# Shaping a minibinder against a PilZ domain-containing protein

The target was a PilZ domain-containing protein from Gammaproteobacteria.

Target sequence: MSRRDSNPPSSAHDAGSREARRAARRHVVEPMQVSNTMTEQVIGRVGNVSETGMLLIASVPLVEDALYQLRFSIRDARGREQAMNVGAHLLWLSQANTPGQSFAGLRFLTLDSAAREALAAWVAAAGTAAR

Starting sequence of the 79-residue minibinder: QSAIEELLKLVLLEVSEEEIKEKLKPFFEKYGLSEDQRKFVFNLVLVYRERAKRAGKNAIYDIYKKIGRPLQRLRNIEQ

Co-folded model of the target and the binder:
Amino acid sequence: MSRRDSNPPSSAHDAGSREARRAARRHVVEPMQVSNTMTEQVIGRVGNVSETGMLLIASVPLVEDALYQLRFSIRDARGREQAMNVGAHLLWLSQANTPGQSFAGLRFLTLDSAAREALAAWVAAAGTAAR
Amino acid sequence: QSAIEELLKLVLLEVSEEEIKEKLKPFFEKYGLSEDQRKFVFNLVLVYRERAKRAGKNAIYDIYKKIGRPLQRLRNIEQ
Repeated sequence: MSRRDSNPPSSAHDAGSREARRAARRHVVEPMQVSNTMTEQVIGRVGNVSETGMLLIASVPLVEDALYQLRFSIRDARGREQAMNVGAHLLWLSQANTPGQSFAGLRFLTLDSAAREALAAWVAAAGTAAR
Repeated sequence: QSAIEELLKLVLLEVSEEEIKEKLKPFFEKYGLSEDQRKFVFNLVLVYRERAKRAGKNAIYDIYKKIGRPLQRLRNIEQ
């Protein structure tokens, strides 16, 4: 039995609806830095993010299948900065066309409920913030 | 007994994640781990518990080896 988070439905309409509800994603055009909190080094910037994971545009070598403790900041509707501290599992790496960059797919492992709610709200606000 | 063996016991223990969190508290105190190190170790145990469930009897040796690498980095950070 495959994971239940994306079972194919019998029609394309159902598939699109289910996948959109599963993990809304916010594409980030501003430079949102991501740092490794255990080394305190910046490792890249956010490409896109959902409440469950991130596409990272990495600027340093990373290790597939490794765990990372990461920090990035979001800005709430009032413009206040809020730090997201997440444990993440690096699921895959892909070389970018730009030398020195790679794409990394990460899933979040631990995120407290207040942070998850803030992240979800920030992701949901993307249509109004991305003019 | 080594830190690796202490964590392997928790990886293989058939209890809830909530109970794992409680059982890790003595480990955190024993090795003087920072908040970020505690989160890292907790996530390490959770991921390898997931793998142990999938991999069956061949997982034990592989998990033992794979836990050791991240733990060596923690000791270097603490030193």

All structures, and the effect of every replacement, were inferred by computation rather than measured.

## Helices 3 and 4 around target L67

The first replacement, L44I, was predicted to make binding weaker. L44, in the binder's helix 3, had rested against target L67. Isoleucine is similarly hydrophobic but branches closer to the backbone, so it may have fitted this spot less well. The variant had no reliable bound arrangement in which to check that idea, and the starting design remained the parent sequence.

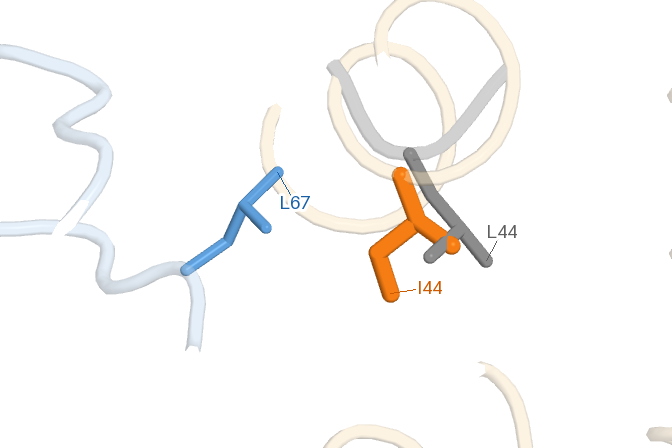
L44I beside target L67, with the old side chain in gray, the new one in orange and the target's residues in blue. Throughout, dashed lines are the polar contacts of just the one model drawn; the description keeps to bonds found in a majority of the models.

P70D, in helix 4, was computed as a probable improvement, and a large one. Neither the proline nor the aspartate touched the target steadily. Next door, however, binder R69 gained hydrogen bonds to the backbone of target E64 and D65 and settled against A66, while binder F42 and V47 lost contact with target T110 and L67, respectively. Proline restricts the backbone and cannot donate a helical hydrogen bond, so removing it may have let helix 4 present R69 better. This variant became the parent sequence.

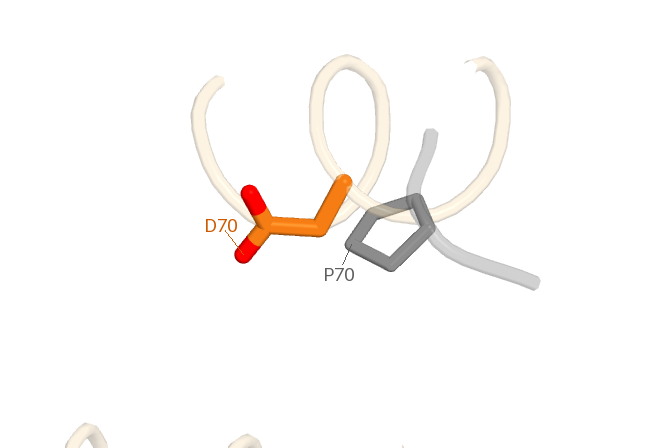
P70D, with no target residue close enough to be drawn.

## Helix 3 along the target's strands

V47Y was flagged for a possible loss of predicted affinity. The valine had touched target L109, whereas the tyrosine also reached L67 and H89 and hydrogen-bonded to the latter. Binder D36 and F40 rearranged their contacts, and binder R69 and R73 lost hydrogen bonds to the backbone of target E64 and L67, respectively. The larger ring may have won its local contacts at the expense of helix 4's seating. V47 was kept.

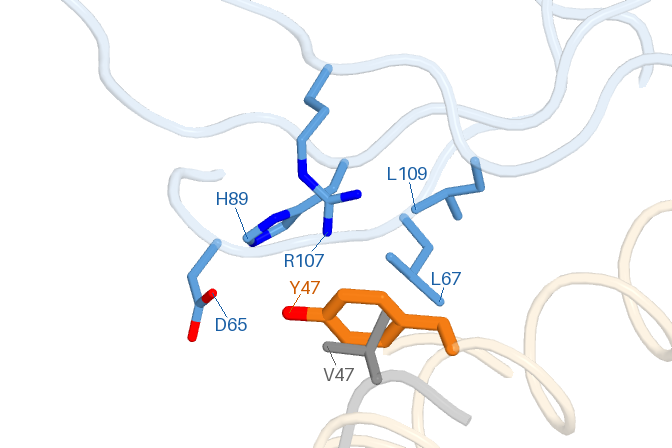
V47Y with target D65, L67, H89, R107 and L109.

With N43W in place, predicted binding fell sharply. Binder N43 had hydrogen-bonded to target Q69 and lain against L109, but the tryptophan variant could not be placed on the target with confidence. A bulky indole probably could not fit where the small amide had combined packing with a polar contact, and the replacement was dropped.

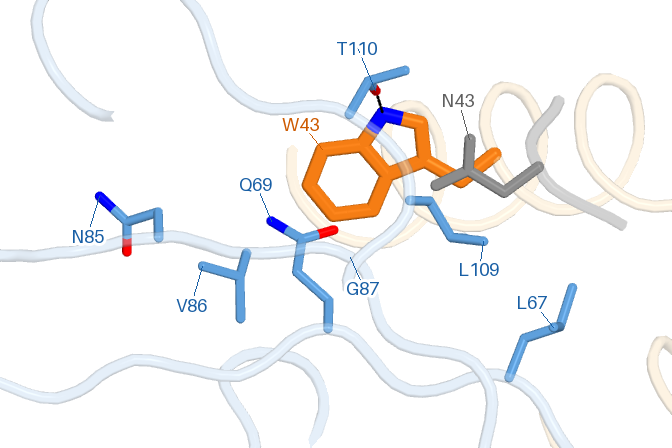
N43W amid target residues including Q69, G87, L109 and T110.

For F40I, the computed result was essentially unaltered binding. Binder F40 had lain against target M38 and L67, and isoleucine kept both partners while adding Y68 and Q69. Binder D36 also came against target M38, and binder V47 against target H89. An aromatic ring therefore seemed dispensable here, although the wider set of contacts brought no evident advantage. The parent sequence retained F40.

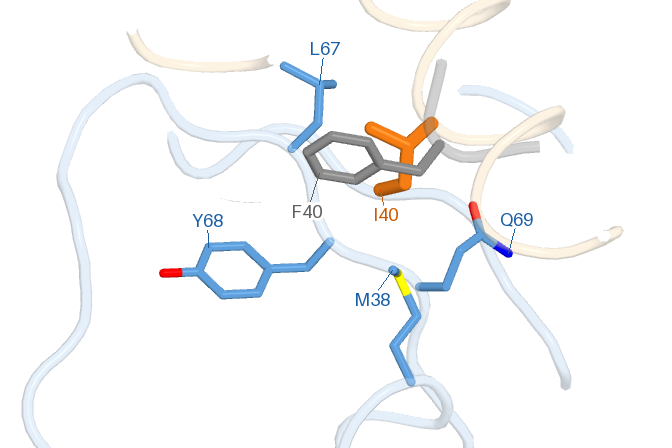
F40I with target M38, L67, Y68 and Q69.

The binder with L44F was predicted to underperform the parent sequence by a wide margin. Where leucine had met target L67, phenylalanine gave no dependable bound structure. Together with L44I, this suggested that hydrophobicity alone was insufficient at position 44 and that leucine's shape mattered. L44 stayed.

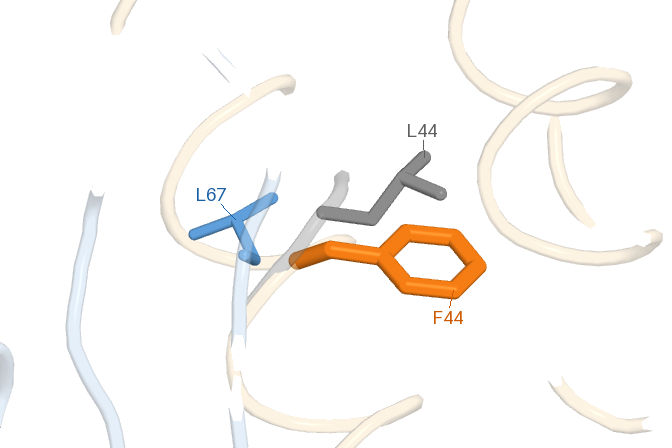
L44F beside target L67.

## Polar contacts at the edges of the interface

R51Q, further along helix 3, made modelled binding weaker. The arginine's salt bridge with target D65 became a hydrogen bond from neutral glutamine. Binder V47 regained contact with target L67, but binder R69 lost its bond to the backbone of target E64. The acidic D65 appeared to favor a positively charged partner over a merely polar one, and R51 was retained.

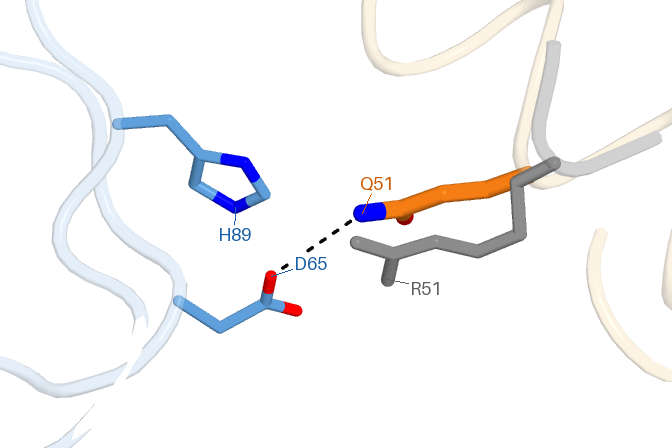
R51Q with target D65 and H89.

D36W, toward the other end of helix 3, came out of the prediction as a probable impairment. The aspartate had hydrogen-bonded to target T37, while tryptophan leaned on the neighboring M38 instead. Nonpolar contact with this target loop apparently did not compensate for the added bulk or the loss of a small polar group. The variant was set aside.

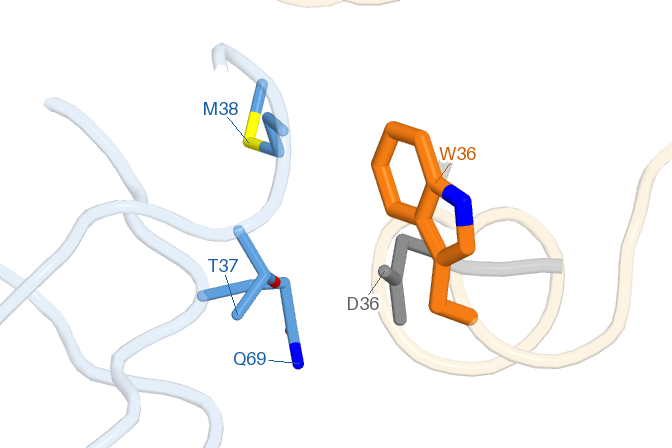
D36W with target T37, M38 and Q69.

D36N was flagged as possibly making no difference to predicted affinity. Asparagine gave up the hydrogen bond to target T37 and only grazed T37, M38 and Q69. Neither that bond nor the negative charge thus seemed essential, which made bulk the likelier explanation for the tryptophan result. The parent sequence kept D36.

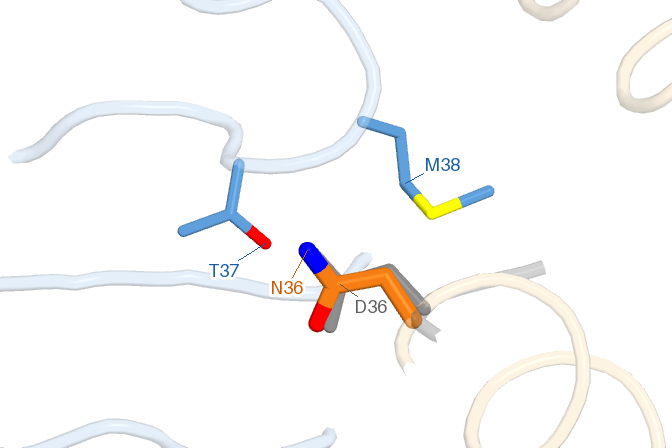
D36N with target T37 and M38.

With D36E, F40I and R69Y in place together, predicted binding fell steeply. In the parent sequence, D36 had bonded to target T37 and F40 had covered target M38 and L67. Binder R69 had lain along target V63 and A66 while hydrogen-bonding to the backbone of E64 and D65. No trustworthy complex emerged for the variant. Tyrosine cannot reproduce arginine's array of hydrogen-bond donors, and F40I alone had been neutral, so R69Y was a plausible cause, but D36E or the combination could also have been responsible. None was carried forward.

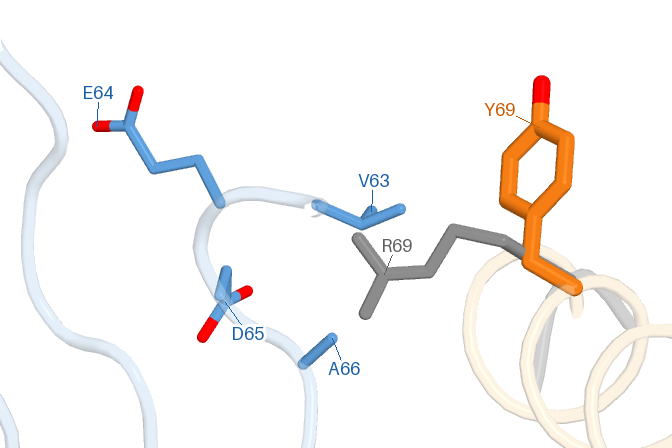
R69Y, with the variant laid onto the earlier design's pose, beside target V63, E64, D65 and A66.

## Contacts around target M38 and T110

For N43E, R73Q and R75P together, the computed result was tighter binding. In helix 3, E43 kept the asparagine's contacts with target Q69 and L109 and added packing and a hydrogen bond with T110. In helix 4, Q73 preserved the arginine's bond to the backbone of target L67 and its contact with Y68, and gained a hydrogen bond to target N36. Binder position 75, in a loop, had no steady contact before or after.

Elsewhere, binder F40, V47 and K66 came against target Q69, L67 and D65, respectively, while the bonds from binder D36 to target T37 and from binder R69 to target E64 disappeared. This variant alone could not assign the gain to any one replacement. All three entered the parent sequence.

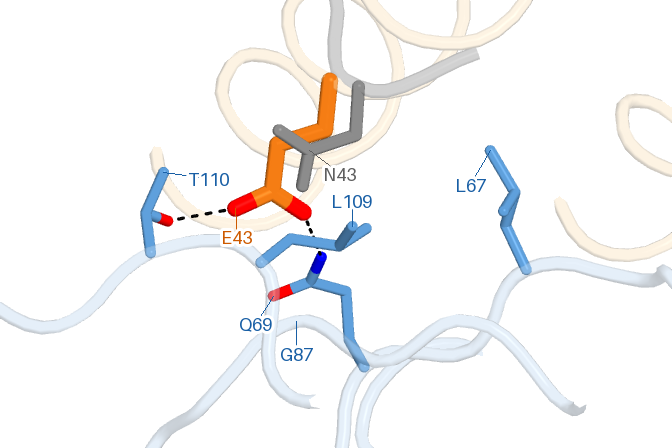
N43E with target L67, Q69, G87, L109 and T110.

The binder with Q37M was expected to fall far short of this new parent sequence. Q37, in helix 3, had rested on target M38, and the variant had no convincing bound arrangement. One methionine might seem a natural partner for another, so the contacts did not explain this result. Q37 was kept.

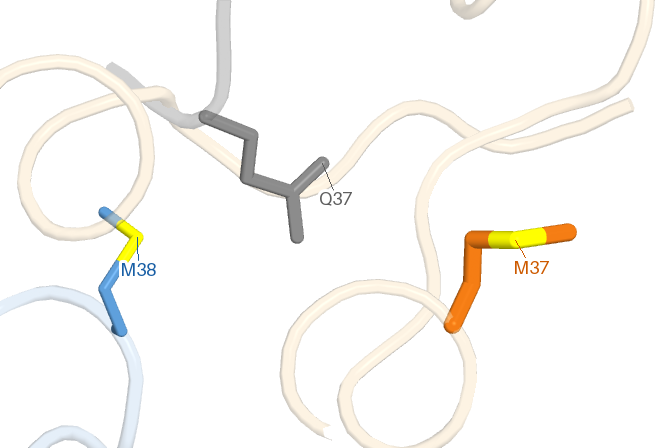
Q37M, with the variant laid onto the earlier design's pose, beside target M38.

F40V was predicted to make binding much weaker. Binder F40 by now spanned target M38, L67 and Q69, and with valine the binder could not be positioned reliably. Isoleucine had been tolerated, albeit in an earlier parent sequence, so the trouble was probably valine's smaller size more than the missing ring. F40 stayed.

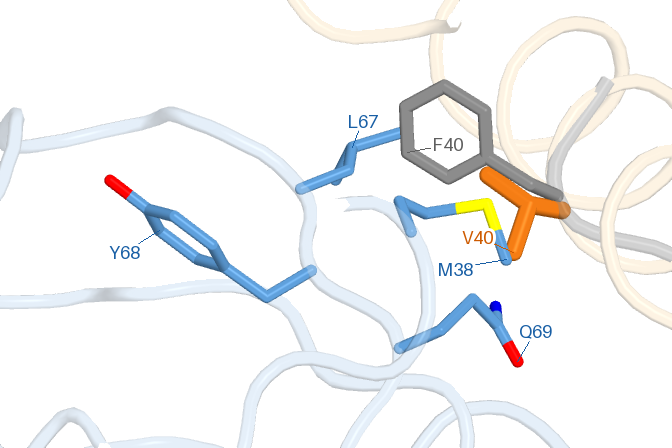
F40V, with the variant laid onto the earlier design's pose, among target M38, L67, Y68 and Q69.

E43N, which restored the starting residue, was modelled as a probable improvement. Asparagine held on to the packing against target L109 and T110 and the hydrogen bond to T110, though not the bond to Q69. Binder D36 gained a hydrogen bond to target N85, and binder K66 lost its packing against target D65. The shorter, neutral amide apparently suited this site better, which implied that the earlier triple replacement owed its gain to R73Q, R75P or both. This variant became the parent sequence.

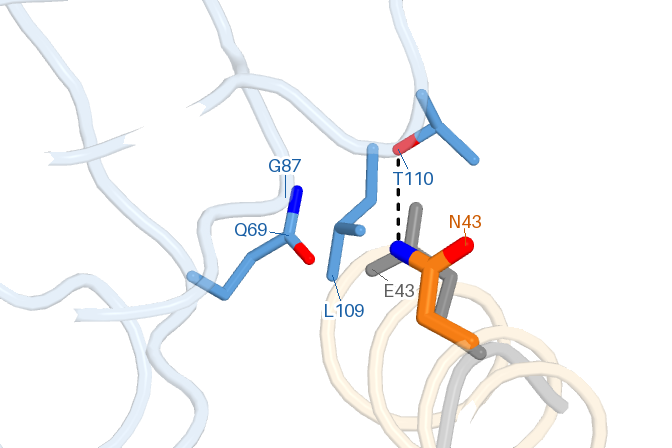
E43N with target Q69, G87, L109 and T110.

## Helix 4 and the flanks of helix 3

K39H, R51H and D70W together were flagged for a possible large loss of predicted affinity. Binder K39 had only brushed target Q69 and N85, binder R51 had formed the salt bridge with target D65, and binder D70 had by now come against target L67. The variant yielded no reliable complex. A short, mostly neutral histidine at 51 would probably forfeit the salt bridge, and tryptophan at 70 might crowd L67, but the three effects could not be separated. The parent sequence was unchanged.

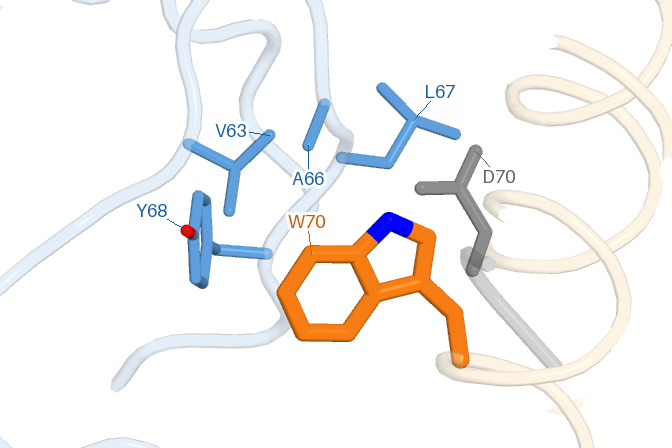
D70W with target V63, A66, L67 and Y68.

With Q73M in place, predicted binding dropped greatly. Binder Q73 had hydrogen-bonded to target N36 and the backbone of L67 while nestling among M38, T39 and Y68. Methionine retained only the contacts with M38 and Y68, and binder D36 lost its bond to target N85. Because glutamine and methionine are similar in size, the missing amide hydrogen bonds were the likeliest cause. Q73 was retained.

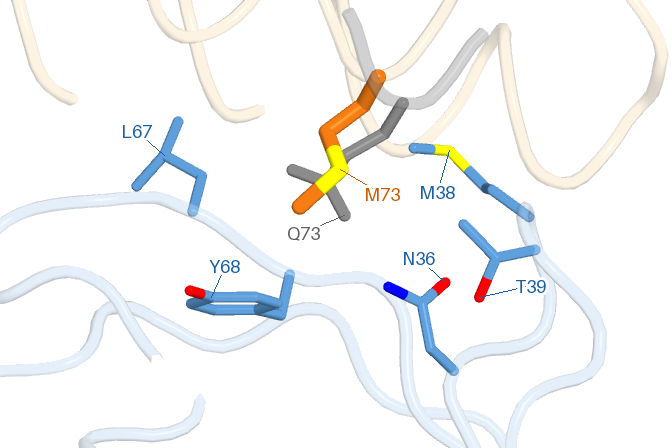
Q73M with target N36, M38, T39, L67 and Y68.

## The interface as a whole

The best design was the parent sequence left by E43N. It differed from the start by P70D, R73Q and R75P, and was predicted to bind far better, with a confidently modelled interface.

Final sequence: QSAIEELLKLVLLEVSEEEIKEKLKPFFEKYGLSEDQRKFVFNLVLVYRERAKRAGKNAIYDIYKKIGRDLQQLPNIEQ

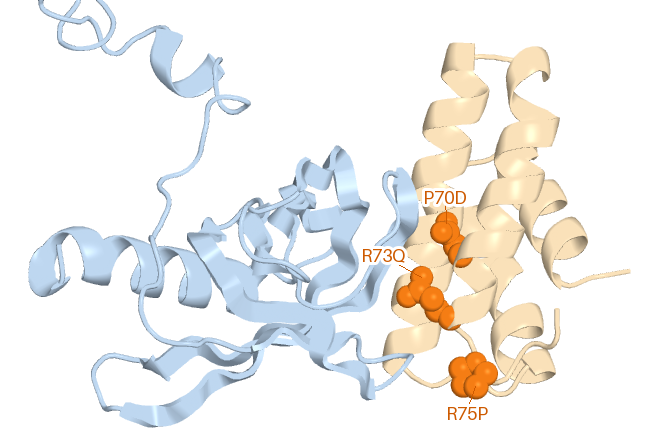
The whole final complex, with the target in pale blue, the binder in pale orange and the side chains that differ from the start as orange spheres.

The predictions favored a closely fitted hydrophobic center over target M38, L67 and L109. On the binder, that meant phenylalanine or perhaps isoleucine at 40, leucine at 44 and a compact valine at 47. Around this center they favored polar binder residues: Q37 against target M38, N43 bonded to target T110, a positive R51 paired with target D65, and Q73 bridging target N36 and the L67 backbone. Binder R69 along the target's 63–66 segment probably helped too, and aspartate was much preferred to proline beside it. Binder position 36 accepted either aspartate or asparagine.

The predictions disfavored large aromatics at binder positions 36, 43, 44 and 47, isoleucine at 44, a side chain as small as valine at 40, loss of the charge at 51, and methionine in place of glutamine at 37 or 73.